Engineer: The target is bacteriohemerythrin from a Rhodospirillales bacterium: MALMTWKDAFKCGNPSVDHEHEVLINLINEMHGKAGADCSPDGAEDVIKQYLGEIHALIEAHFALEEKIMRGIGFKGYAAHKEDHEKLLDEIRDIMESVTEDSWEDYEKDLAKSMSRWFGVHFATYDRDFHSAHSG

The starting design is a 69-residue minibinder: QTKREKFLEILSKIKRVAENTDDPRETYNEIKKLIDDFKRRNADDGDDDGSFYIRILRYYARAYLELLQ

Where does it sit?

Analyst: On a largely helical surface, mainly through its own helices 1 and 3. The target offers nonpolar side chains such as L27, L58 and L65 alongside charged E20, E54 and K68. All structures and binding effects here are a model's presumably reasonable guesses, not measurements.

Engineer: Binder R4 forms a salt bridge with target E54, while Y60 lies against target L58, A61, H62 and L65. Classify the effect of R4→Y + Y60→W on binding.

Analyst: Predicted to decrease, with no reliable pose. Tyrosine lacks arginine's charge, and tryptophan lacks the hydroxyl that bonds to target L58's backbone. Either loss could matter.

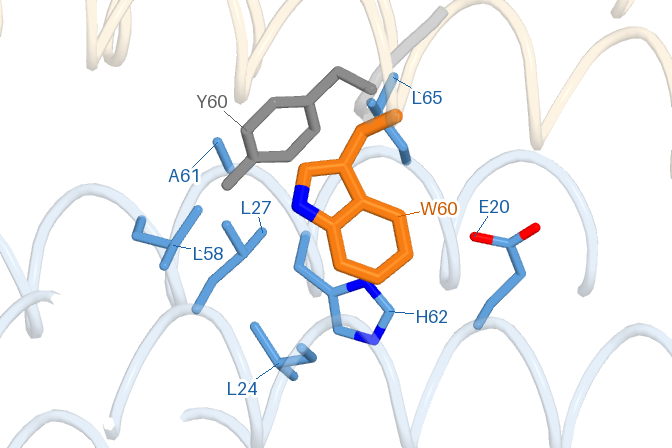
Y60→W near target L58, H62 and L65, with the old side chain gray, the new one orange and target residues blue. In every panel, a dashed line is a polar contact in that particular model; a bond that most other predictions lack is treated as absent in the text.

Engineer: Binder A18 touches target A64, L65 and K68, and Y60 shares L65. Is A18→K + Y60→V likely to gain or lose affinity?

Analyst: Likely to lose it, and the placement is uncertain. Lysine may repel target K68, and valine may leave the ring's space unfilled.

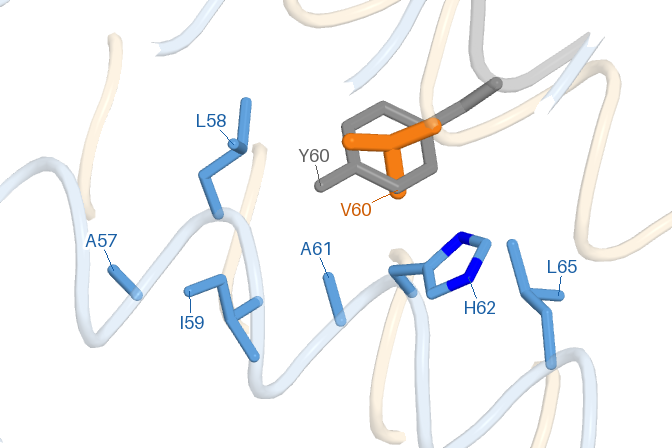
Y60→V laid onto the earlier pose, near target L58, A61 and L65.

Engineer: Binder L8 touches target E54. Y59 meets target V23, L24 and L27 and hydrogen-bonds to H62. What does L8→N + Y59→F do to affinity?

Analyst: Lowers it, in the prediction, with no clear binding mode. Phenylalanine cannot make that hydrogen bond, though asparagine's poor helix propensity could also contribute.

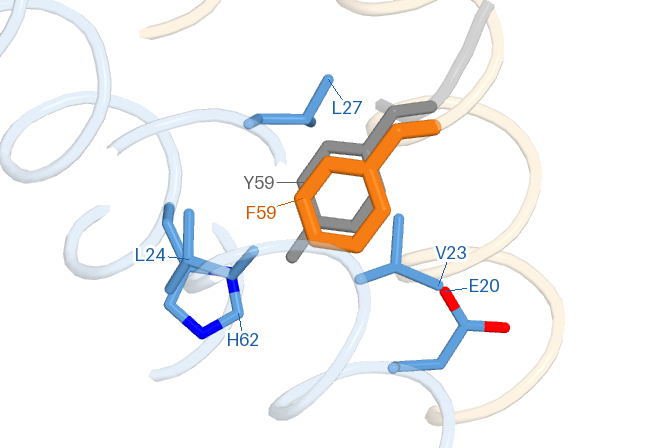
Y59→F beside target V23, L24, L27 and H62.

Engineer: Is A18→V alone, at the contact with target A64, L65 and K68, an improvement or a regression?

Analyst: A predicted regression. Valine branches near the backbone and may fit awkwardly here, but there is no dependable structure to confirm that.

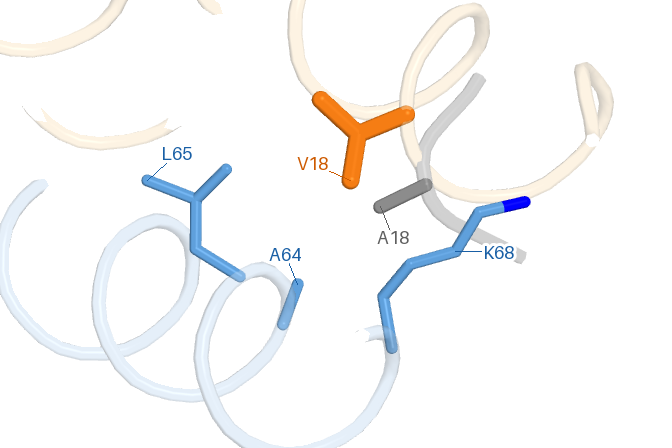
A18→V beside target A64, L65 and K68.

Engineer: Binder T27 touches target K68, and A63 touches target E20. Classify the effect of T27→W + A63→Y.

Analyst: Predicted binding is essentially unchanged, so the start remains the baseline. W27 meets target L65, while Y63 touches target E20 and H62 and hydrogen-bonds to E66. Binder K15 gains a salt bridge to target E60. However, binder L8 loses target E54, and A18 and Y64 lose target L65, so the changes may cancel.

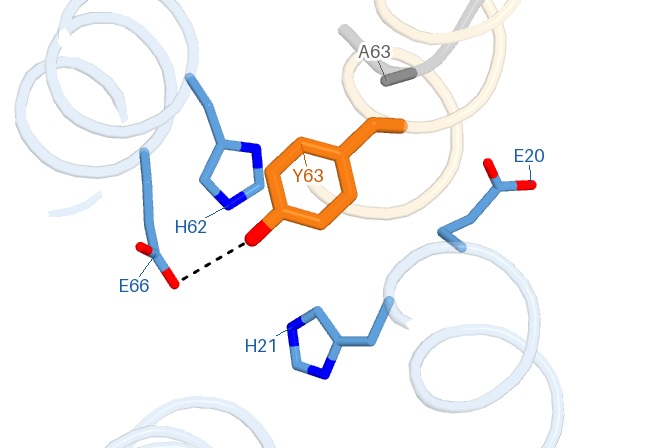
A63→Y beside target E20, H62 and E66.

Engineer: Binder K15 touches target E60 and A64, and F52 rests on target E30, M31 and K34. Should K15→A + F52→R gain or lose affinity?

Analyst: It is expected to lose affinity, and no firm pose emerges. Alanine may give up useful reach, while arginine replaces an aromatic surface with positive charge near target K34.

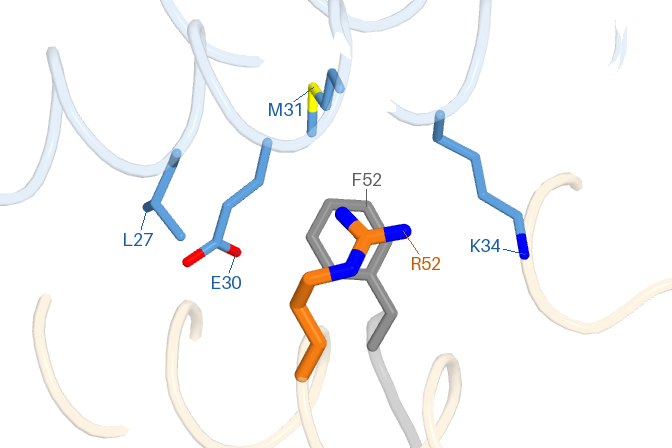
F52→R beside target E30, M31 and K34.

Engineer: What does R4→E do to affinity, given that the arginine touches target Q50 and pairs with E54?

Analyst: Lowers predicted affinity. The geometry is unresolved, but an acid facing target E54 plausibly turns attraction into repulsion. The earlier tyrosine also removed this positive charge.

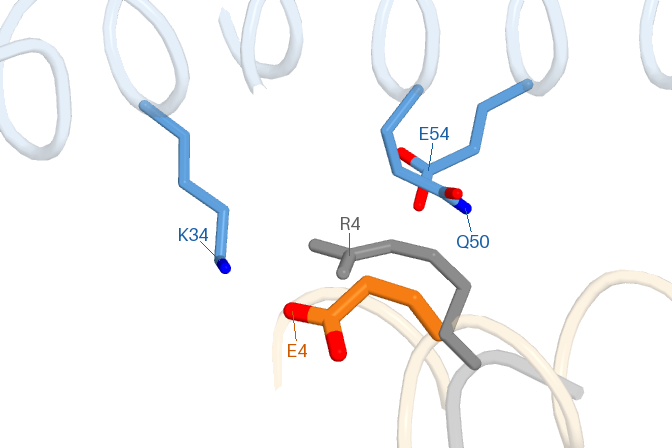
R4→E near target Q50 and E54.

Engineer: Binder L8 contacts target E54, and Y64 contacts target L65 and I69. Is L8→E + Y64→M an improvement or a regression?

Analyst: A computed regression, without a trustworthy pose. Glutamate may repel target E54, and flexible methionine may replace the ring poorly.

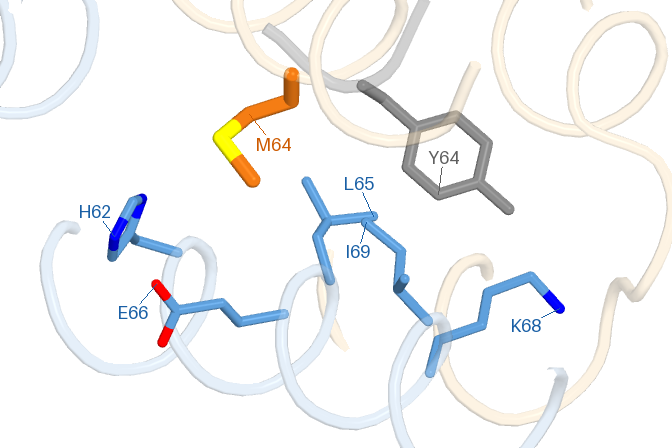
Y64→M near target L65 and I69.

Engineer: Binder F7, in helix 1, lies against target M31. Classify the effect of F7→R.

Analyst: Predicted binding increases, and this becomes the baseline. R7 forms a salt bridge with target E54, probably the source of the gain. The pose shifts: binder L11 reaches target L58, and Y53 reaches target L27 and M31, while binder I14, K15 and A18 lose some packing.

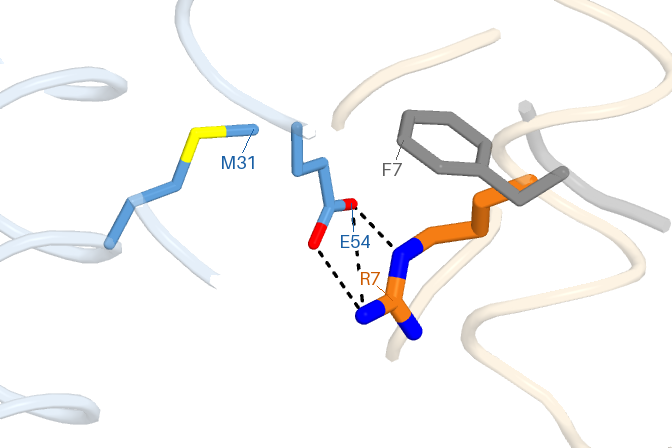
F7→R with target M31 and E54.

Engineer: Binder loop residue D22 grazes target K68, and L57 touches target A61. Is D22→F + L57→F likely to gain or lose affinity?

Analyst: Likely to lose it, with no settled placement. An acid near target K68 disappears, and a ring may be too bulky against target A61.

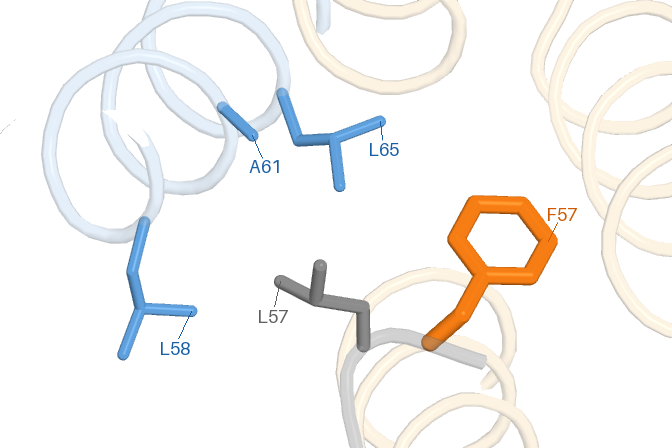
L57→F laid onto the earlier pose, near target L58, A61 and L65.

Engineer: Binder Y53 now covers target L27 and M31, with L57 against target A61. What does Y53→Q + L57→I do to affinity?

Analyst: Lowers it in the model, which cannot place the binder confidently. Polar glutamine probably suits that nonpolar patch less well, though isoleucine's different branching may matter too.

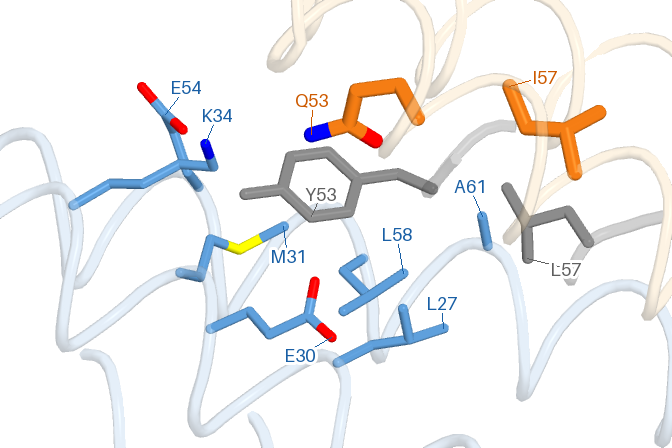
Y53→Q + L57→I near target L27, M31 and A61.

Engineer: On this baseline, binder A18 touches target A64 and L65, and its backbone hydrogen-bonds to target K68. Is A18→V an improvement or a regression here?

Analyst: Again a predicted regression, with an uncertain pose. The shift apparently does not make valine a better fit.

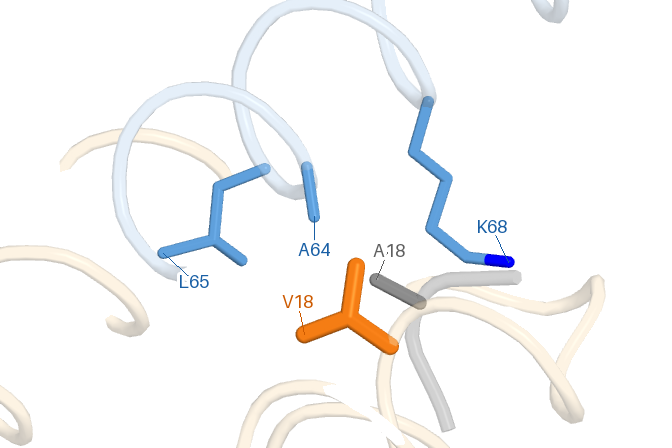
A18→V with target A64, L65 and K68.

Engineer: Binder I14 only brushes target A61, while L57 rests on it. Classify the effect of I14→L + L57→R.

Analyst: Predicted binding decreases sharply, and no convincing complex forms. Burying arginine's charge against a nonpolar surface is a plausible cause, although I14→L cannot be excluded.

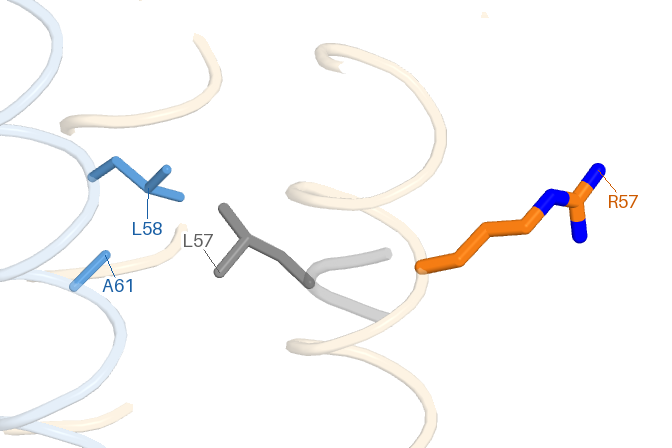
L57→R laid onto the earlier pose, beside target L58 and A61.

Engineer: Binder L8 still touches target E54, and A18 touches target A64 and L65. Should L8→V + A18→I gain or lose affinity?

Analyst: It is expected to gain, and both substitutions join the baseline. V8 touches target E54 and A57. I18 keeps alanine's contacts and adds packing against target K68, while binder R7 now also lies against target E54. Since valine at 18 loses, isoleucine's longer reach may matter, or V8 may supply the benefit.

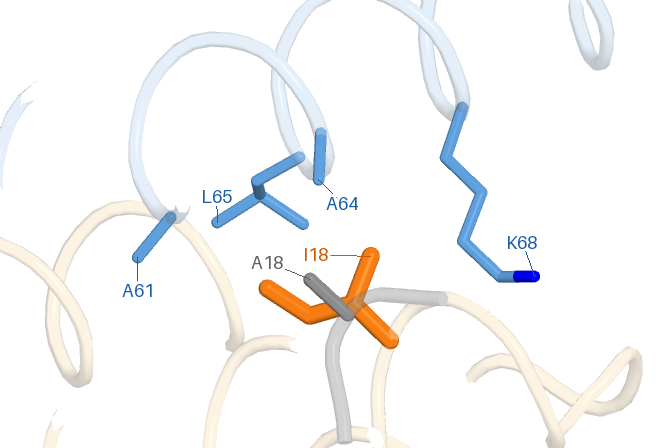
A18→I beside target A64, L65 and K68.

Engineer: Binder L11 sits on target A57 and L58, and L67 skims target I69. What does L11→A + L67→E do to affinity?

Analyst: Raises predicted affinity greatly, and both are carried forward. A11 keeps the same partners, while E67 has no lasting target contact. The pose shifts again: binder S51 hydrogen-bonds to target H19, and R4 gains packing against target E54. Binder Y60 leaves target H62, and Y64 leaves target K68 and I69. The smaller alanine may let the helices reseat, but its effect is not isolated.

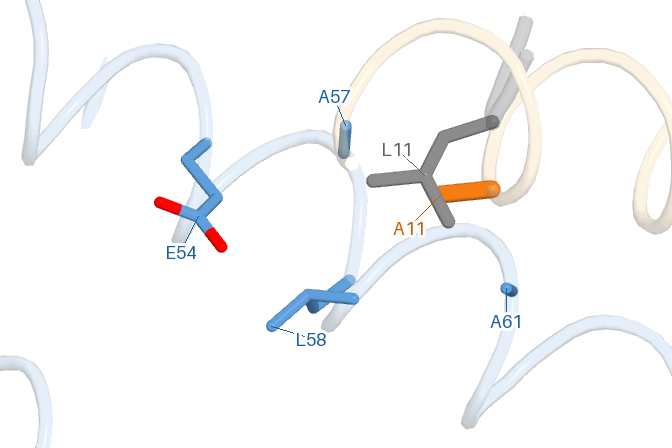
L11→A beside target A57 and L58.

Engineer: Binder K6 makes no consistent contact, while R7 pairs with target E54. Is K6→A + R7→F an improvement or a regression over the baseline?

Analyst: A large predicted regression, with no reliable pose. Losing the salt bridge is the likeliest reason, consistent with the gain from F7→R alone.

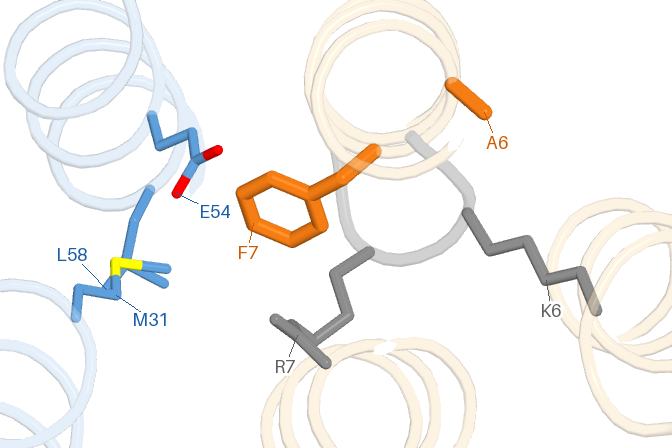
K6→A + R7→F near target M31, E54 and L58.

Engineer: Binder V8 now touches only target E54, and A63 has no stable partner. Classify the effect of V8→I + A63→R.

Analyst: Computed binding is about unchanged, so the baseline stays. I8 adds contact with target G53, and R63 remains unengaged. Both positions seem to have some room to spare.

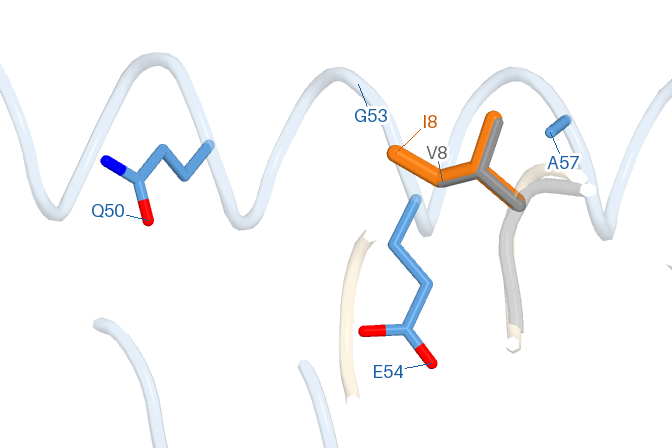
V8→I beside target G53 and E54.

Engineer: Binder R7 bridges to target E54. R55 bridges to target E20, touches S16 and V17, and hydrogen-bonds to G136's backbone. Is R7→K + R55→Y likely to gain or lose affinity?

Analyst: Likely to lose it. K7 still touches target E54, and Y55 lies against target S16, V17, E20, L65 and H131, with a backbone hydrogen bond to E20. Binder T2 and Y53 gain contacts with target Q50 and L58, respectively. But both salt bridges and the G136 bond disappear, which probably outweighs those additions.

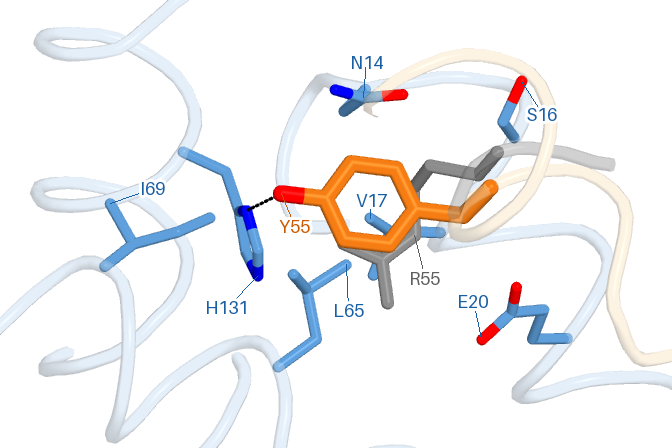
R55→Y near target S16, V17, E20, L65 and H131.

Engineer: Which design comes out best?

Analyst: The one carrying F7→R + L8→V + L11→A + A18→I + L67→E. It has a confidently modelled interface and is predicted to bind far better than the start: QTKREKRVEIASKIKRVIENTDDPRETYNEIKKLIDDFKRRNADDGDDDGSFYIRILRYYARAYLEELQ

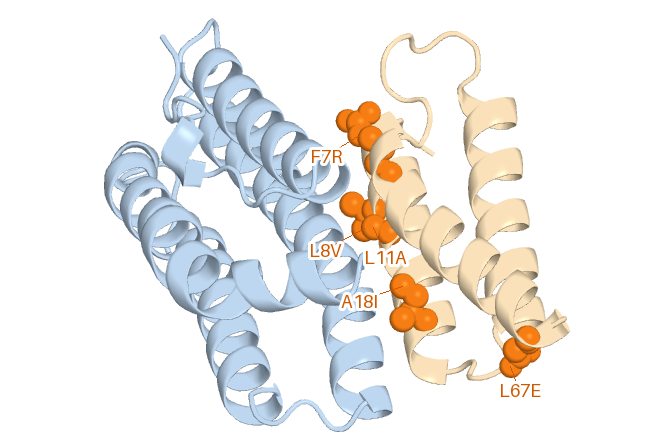
The final complex, with the target pale blue, the binder pale orange and side chains that differ from the start as orange spheres.

Engineer: What does this target want from a binder?

Analyst: The predictions favor salt bridges around a closely fitted nonpolar patch. Binder R4 and R7 pair with target E54, K15 with target E60, R55 with target E20, and D22 with target K68. The evidence is clearest at 4 and 7, and lysine at 7 does not reproduce arginine's bridge in the one design containing it.

For packing, they favor a design with small A11 against target A57 and L58, valine or isoleucine at 8, and I18 against target A64, L65 and K68, though these come from paired substitutions. In helix 3, aromatic F52 ends up on target V23, L24, L58 and H62, while I56, Y59 and Y60 gather on target L65. Polar S51 and R58 hydrogen-bond to target H19 and S16, respectively.

They disfavor an acid at binder position 4, phenylalanine at 7 and valine at 18. With less certainty, because other substitutions come along, they also disfavor asparagine or glutamate at 8, replacing L57 or R55, and changing the aromatics at 52, 53, 59 and 60.